Minibinder design against a DUF4359 domain-containing protein

The target is a DUF4359 domain-containing protein from Spirulinaceae, and the sequence used may be just one domain of it.

Target sequence: MSAPPVASESALGLTALLGGSLLSLGTSAIAPTAAHAYIARSEISLTRQGTETYTAMLRRAEAIARAAAQRSFDSDVLVSSVSITVVGQNSGAIAPVFRLDVNRNNWRRQPDPQQWSTYFPISKLLLGFE

Starting binder, 90 residues: DAIDRLEKLFASAPFSDNFKRFFRKAILPLSEFLASLPADDDAQKKMVKAYRKFVKEIREIDDDDSDETLRSRFQKFFSELIKVLKKILQ

The predicted pose of the binder on its target:
């Protein structure tokens, strides 16, 4: 369960399973996995809606990332930090708009994606918003 | 060197019966790499232009196009992209 990249590297809707503490556990509480702190990694894709501005898409992306981070921490006490990459899509172009990296203590103190994210400003141009 | 890594990545692209799928999967890593590069304004414009052309080529893939035709088009594009990146990263 610790640092297995499967939970963080899958592109197949993994976000819903990030907090699944039972991913590999099965039915056995007798075969305990050694408790390890680990980073839950995920990727979220979203597409520009209508003619929304880049800023509007970013605000929508931040709300989604906030919910995903909170769910990841709430559903698995072993998650010590999350790393969520949000990918934007527009007219066939794809580019990362930000990556949220935050540990549990900092998230509890300030659950605000803007505080803990690295933004990629060139992605506005890569996605064709200009 | 980041350019050498990109050249090796593109040179090692699988030429399987799923060549189209490989290049669709390559869009995101390429965009992440480009987004992470420090570049002045002129270099950014060149990178954005090259990226937008790459996306257009992928969108214009015809289901009837052979893998050899697609490989030729994208190898030419990748060569041009690497040339631009080398000028930026000198």
């Amino acid at each position: 369960m610790s640092a297995p990249p499967v939970a963080s590297e899958s592109a197949l809707g993994l976000t819903a399973l990030l907090g699944g503490s039972l991913l590999s556990l099965g039915t056995s509480a007798i075969a305990p996995t050694a408790a390890h702190a680990y980073i839950a990694r995920s990727e979220i894709s979203l597409t520009r809606q209508g003619t929304e501005t880049y800023t509007a898409m970013l605000r929508r992306a931040e709300a989604i990332a906030r919910a995903a981070a909170q769910r990841s921490f709430d559903s698995d006490v072993l998650v010590s930090s999350v790393s969520i990459t949000v990918v934007g899509q527009n007219s066939g172009a794809i580019a990362p708009v930000f990556r949220l990296d935050v540990n549990r203590n900092n998230w509890r103190r300030q659950p605000d994606p803007q505080q803990w994210s690295t933004y990629f400003p060139i992605s506005k141009l890569l996605l064709g918003f200009e | 060197d980041a350019i050498d890594r990109l050249e090796k990545l593109f040179a090692s692209a699988p030429f399987s019966d799923n060549f189209k799928r490989f290049f669709r999967k390559a869009i995101l890593p390429l965009s992440e790499f480009l987004a992470s590069l420090p570049a002045d304004d002129d270099a950014q414009k060149k990178m954005v232009k090259a990226y937008r052309k790459f996306v257009k080529e992928i969108r214009e893939i015809d289901d009837d196009d052979s893998d050899e035709t697609l490989r030729s088009r994208f190898q030419k594009f990748f060569s041009e992209l690497i040339k631009v990146l080398k000028k930026i990263l000198q």

The site spans the target's strand residues E43, S45, V87, Q89, A93 to P96 and F120, loop residues S91, G92 and G128, and a helical stretch from I122 to L127. All structures and binding effects here are computed, not measured, and could be mistaken.

Each step mutates the best design so far, called the reference, and is compared with it. The first reference is the starting binder, which the model cannot place confidently on the target. Residues belong to the binder unless marked as the target's.

Step 1. L70->R changes helix 4, where the leucine has no reliable contacts to describe. The mutation is predicted to be advantageous and enters the reference. The binder now settles into a pose, yet R70 makes no steady contact with the target, so any benefit is presumably indirect.

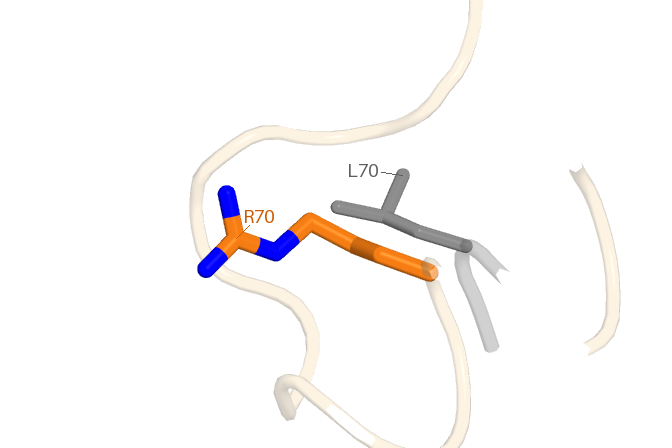
L70->R, with no target residue near enough to draw; close-ups show old side chains in gray, new ones in orange and target residues in blue. Dashes in these pictures mark polar contacts in a single prediction; the text follows the consensus of the predictions, so the two can differ.

Step 2. V48->L enlarges a helix 3 residue that rests against target I122 and L125. Predicted binding is reduced, and the valine stays. The variant has no dependable pose, which suggests that the longer leucine fits poorly against this hydrophobic patch.

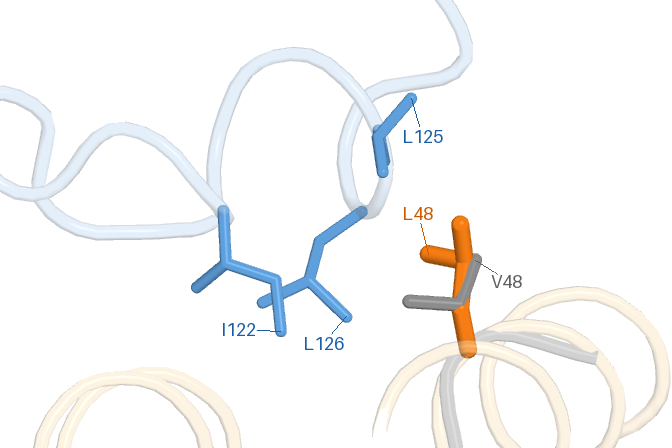
V48->L overlaid on the reference pose, with target I122, L125 and L126.

Step 3. E32->R reverses the charge of a helix 2 residue lying on target P96. The variant is less likely to bind, by the model, and is dropped. R32 keeps the proline contact and forms a salt bridge with target E43, but R59 loses its packing on target G92. An exposed salt bridge may be worth too little to offset changes elsewhere.

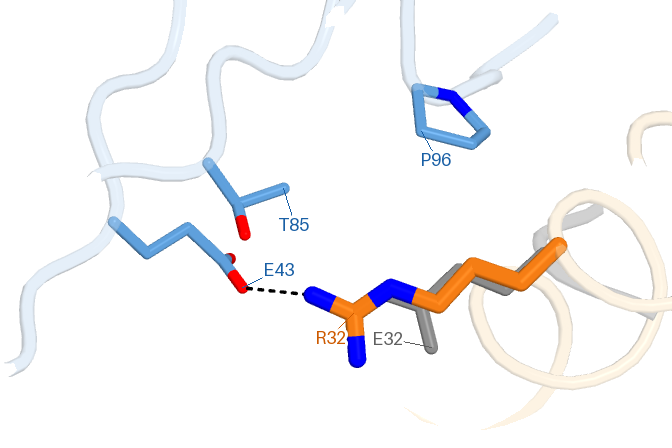
E32->R with target E43, T85 and P96.

Step 4. E32->D/V48->E shortens the acid on target P96 and puts a charge in place of the valine on target I122 and L125. The pair is predicted to be severely damaging and is discarded. The model can no longer place the binder with confidence. Burying a carboxylate against hydrophobic side chains is a plausible cause, though the two effects cannot be separated.

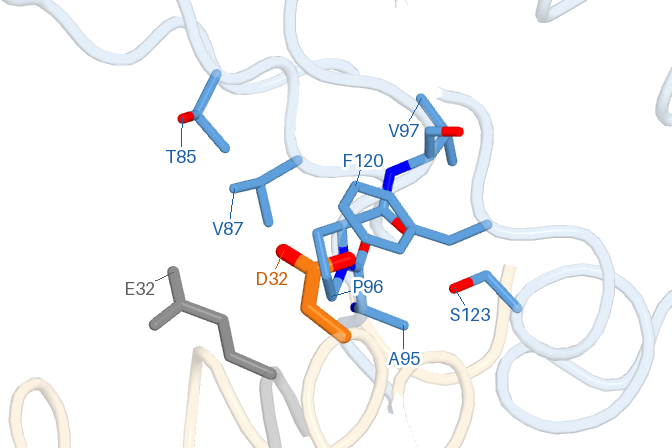
E32->D overlaid on the reference pose, with target residues including V87, P96 and F120.

Step 5. L6->I/R59->H alters helix 1 and helix 3. L6 has no steady target contact, while R59 lies against target S91 and G92 and hydrogen-bonds to the S91 backbone. Predicted binding is improved, and both mutations carry forward. H59 packs on target G92 and bonds to that backbone instead, and I6 stays off the interface. The compact histidine may suit this loop, but it is not tested alone.

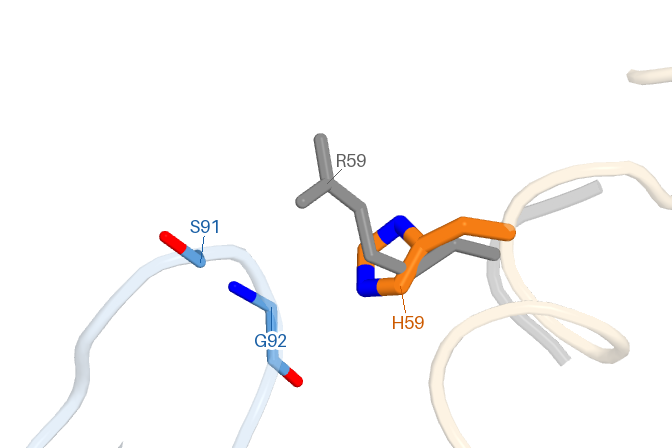
R59->H with target S91 and G92.

Step 6. R21->H/F23->M/L34->F/Y51->A changes three residues in helix 2 and one in helix 3. R21 has no lasting contact, F23 touches target I94, and L34 and Y51 both pack on target L126. Y51 also hydrogen-bonds to the backbone of target I94. The set is predicted to weaken binding greatly and is rejected. No reliable pose remains. Alanine can supply neither the tyrosine's ring nor its hydroxyl, a likely cost, although the other three mutations may contribute.

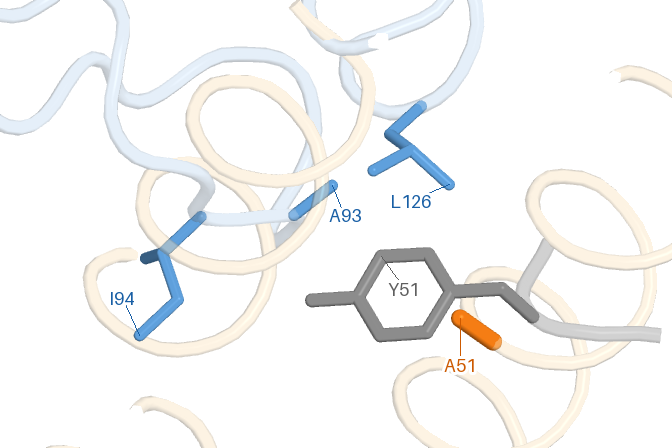
Y51->A overlaid on the reference pose, with target A93, I94 and L126.

Step 7. Q44->E swaps an amide for an acid in helix 3, where the glutamine leans on target I122. The mutation is predicted to be damaging, so the reference stands. E44 touches the same isoleucine, and the contacts do not explain the loss.

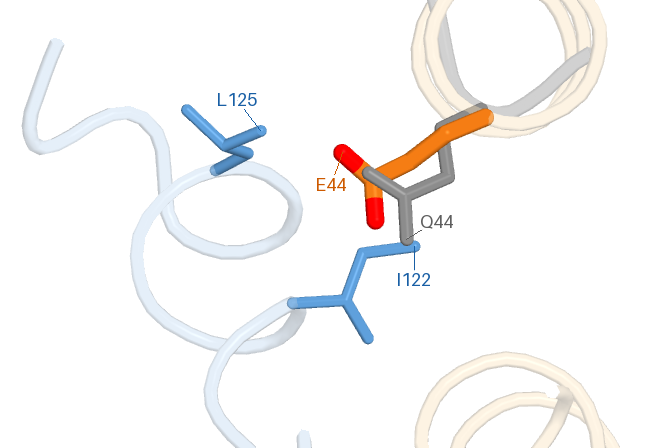
Q44->E with target I122 and L125.

Step 8. R24->Y replaces a helix 2 arginine that forms a salt bridge with target E43. This is predicted to strengthen binding, and the variant becomes the reference. Y24 hydrogen-bonds to target E43 and packs on target I94. Elsewhere, R52 reaches target G128 and H59 loses its backbone bond to target G92. Tyrosine probably suits this mixed surface because its hydroxyl serves the acid while its ring covers a hydrophobic neighbor.

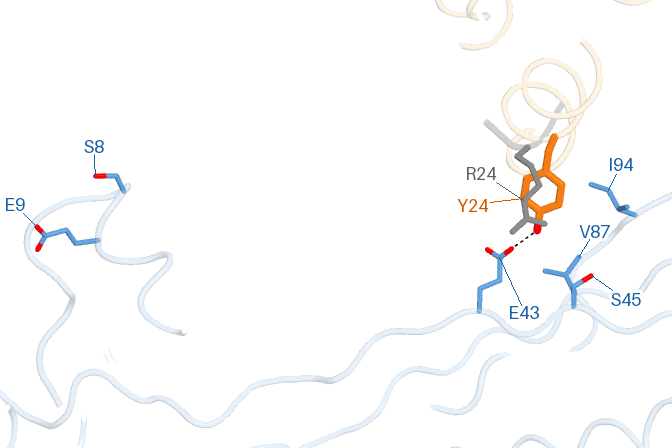
R24->Y with target residues including E43, S45, V87 and I94.

Step 9. A35->V adds bulk to a helix 2 residue sitting on target P96 and F120. Predicted binding is essentially unchanged, and the reference keeps alanine. V35 extends to target I122 and S31 gains a hydrogen bond to the backbone of target I94, but R52 comes away from target G128. There appears to be room for valine, with no net benefit.

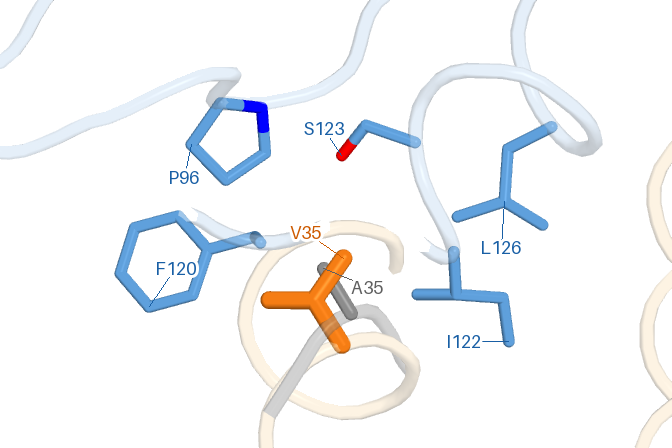
A35->V with target residues including P96, F120 and I122.

Step 10. P14->L/E57->K changes a loop proline and a helix 3 glutamate, neither in steady contact with the target. By the model, the variant is less likely to bind, and it is set aside. Neither new residue engages the target. The cause may lie within the binder, for example in a loop loosened by losing its proline.

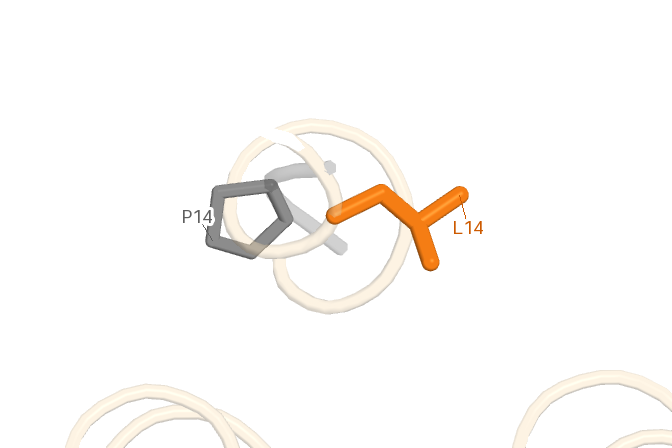
P14->L, with no target residue near enough to draw.

Step 11. F23->V/E32->S/S36->V/Q44->E combines three helix 2 mutations with one in helix 3. F23 grazes target G92, and S36 grazes target F120. E32 rests on target P96, close to the like charge of target E43, and Q44 touches target I122. Together they are predicted to be advantageous, and all four are kept. V23 has no steady contact, S32 only brushes the proline, V36 packs on target F120, and E44 remains on target I122. Y24 spreads onto target V87 and Q89, and S31 bonds to the backbone of target I94. Less charge repulsion and better hydrophobic packing could both help, but no mutation can be credited individually. Q44->E, unfavorable alone in step 7, may simply be carried along.

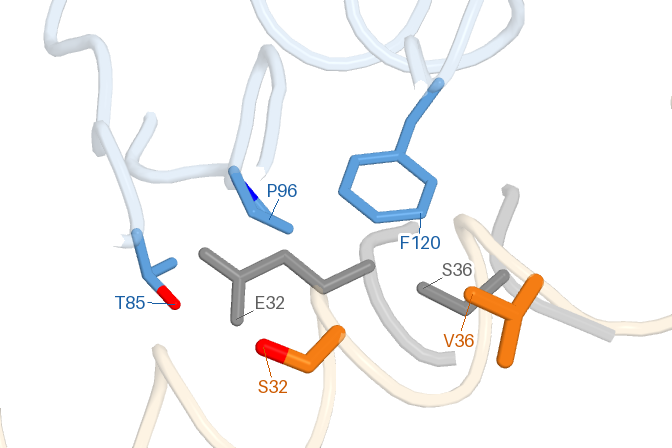
E32->S/S36->V with target T85, P96 and F120.

Step 12. R21->L/Y24->F/S31->L/V48->S spans helices 2 and 3. R21 is off the interface, whereas Y24 bonds to target E43 and contacts target V87, Q89 and I94. S31 bonds to the backbone of target I94 and touches target A95, and V48 lies on target I122 and L125. Predicted binding is sharply reduced, and nothing carries forward. The pose shifts: F24 retains only target I94, L31 moves onto target P96, and S48 touches target L125 and bonds to its backbone. L21 still makes no steady contact. M47 and H59 gain contacts, but I27, L34 and A35 lose packing. Removing the hydroxyls at 24 and 31 may release the hydrogen bonds that align helix 2, though V48->S could also matter.

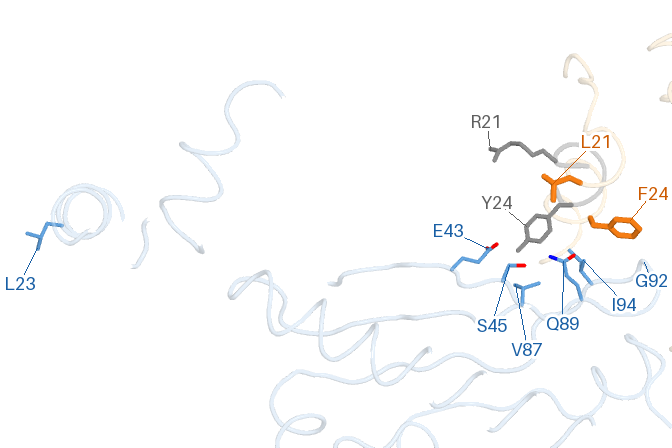
Y24->F/R21->L with target residues including E43, V87, Q89 and I94.

Step 13. Y24->L/L34->Y, both in helix 2, replaces the tyrosine bonded to target E43 and the leucine on target L126. The pair is predicted to be highly damaging and is dropped. The binder's placement becomes uncertain. Leucine cannot hydrogen-bond to the acid, and a ring at 34 may crowd target L126. Both readings agree with earlier variants, but neither is isolated.

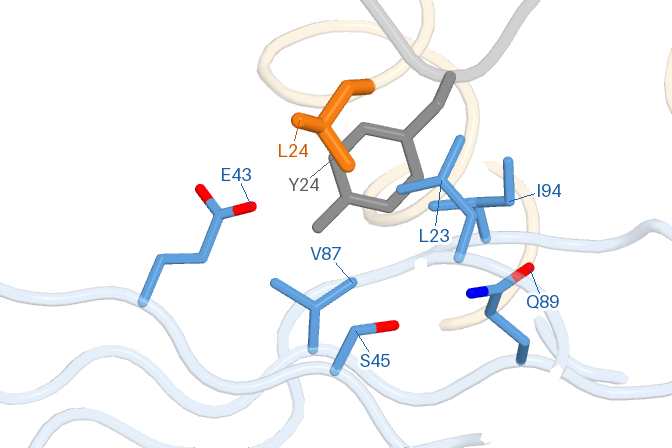
Y24->L overlaid on the reference pose, with target residues including E43, V87, Q89 and I94.

Step 14. D1->S/K25->N neutralizes side chains at the N terminus and in helix 2, neither of which steadily touches the target. The variant is more likely to bind, by the model, and takes over as the reference. S1 and N25 also lack steady contacts, so the interface offers no explanation.

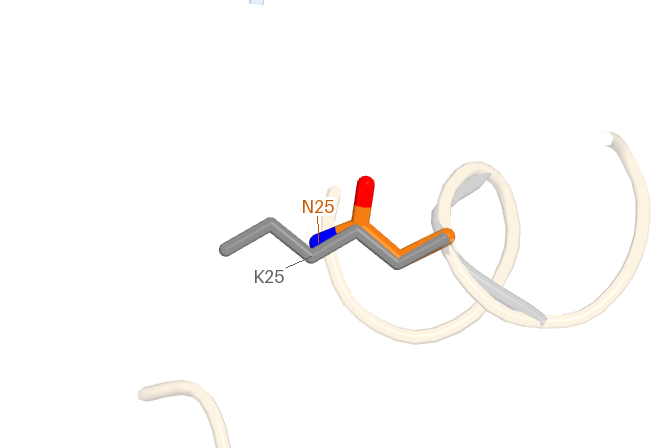
K25->N, with no target residue near enough to draw.

Step 15. L28->V/H59->Y shortens the helix 2 leucine on target V87 and I94 and enlarges the helix 3 histidine that skims target S91. This is predicted to weaken binding substantially, and the reference holds. The model finds no convincing pose. Valine may be too short to bridge the two hydrophobic residues, or tyrosine too large beside the target loop.

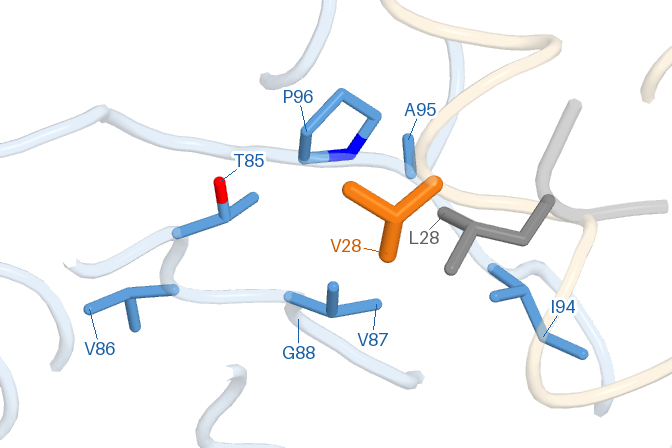
L28->V overlaid on the reference pose, with target residues including V87, I94 and P96.

Step 16. L28->I/V55->L changes the leucine on target V87 and I94, along with a helix 3 valine on target G92 and A93. Predicted binding is much reduced, and the pair is not kept. I28 touches only target V87, and L55 only target A93. Y24 loses target V87 and Q89, and R52 loses its packing on target L126. As in step 15, a beta-branched residue at 28 may fit poorly, though extra bulk at 55 could equally push the helices off the surface.

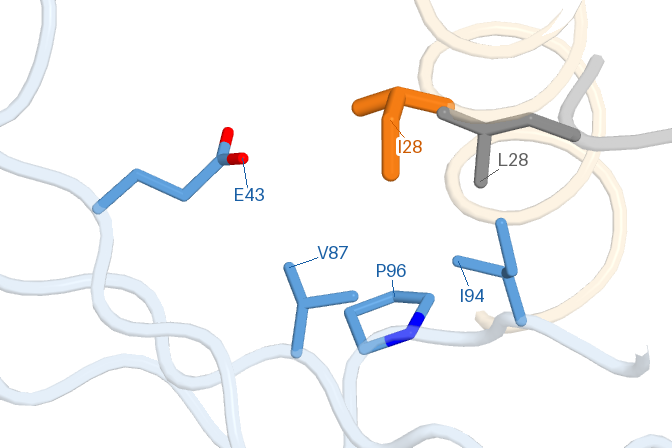
L28->I with target E43, V87, I94 and P96.

The best design is the reference from step 14. It has a confident modelled interface and is predicted to be far more likely to bind than the start. It carries D1->S/L6->I/F23->V/R24->Y/K25->N/E32->S/S36->V/Q44->E/R59->H/L70->R.

Final sequence: SAIDRIEKLFASAPFSDNFKRFVYNAILPLSSFLAVLPADDDAEKKMVKAYRKFVKEIHEIDDDDSDETRRSRFQKFFSELIKVLKKILQ

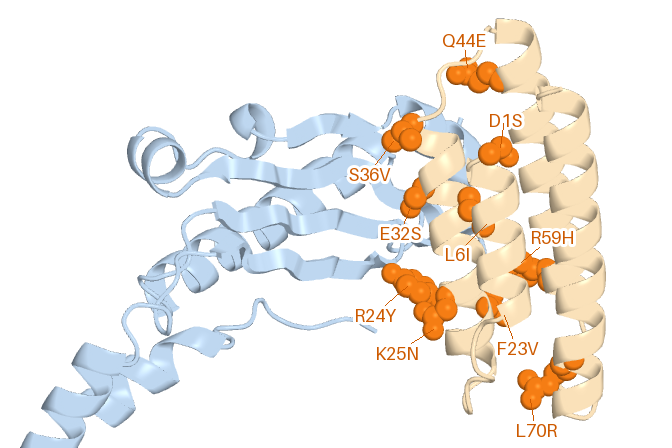
The final complex, with the target in pale blue, the binder in pale orange and side chains that differ from the start as orange spheres.

The predictions favor a mostly hydrophobic face on helices 2 and 3, aligned by a few hydrogen bonds. In helix 2, tyrosine at 24 serves target E43 and the surface around target V87 and I94, which L28 also covers, with I27 adding to target I94. S31 and Y51 offer hydroxyls suited to the backbone of target I94. A small residue at 35, alanine or valine, fits on target P96 and F120, with V36 alongside. L34, Y51 and R52 gather around target L126, and R52 also bonds to its backbone. Compact valines suit position 48, on target I122 and L125, and position 55, on target G92 and A93.

The predictions argue against leucine at 48 and against arginine at 32, despite its salt bridge. E44 touches target I122 but is unfavorable when introduced alone. With less certainty, since these mutations come only in combinations, the model disfavors polar residues at 48, loss of the hydroxyls at 24, 31 or 51, aromatic rings at 34, beta-branching at 28 and more bulk at 55.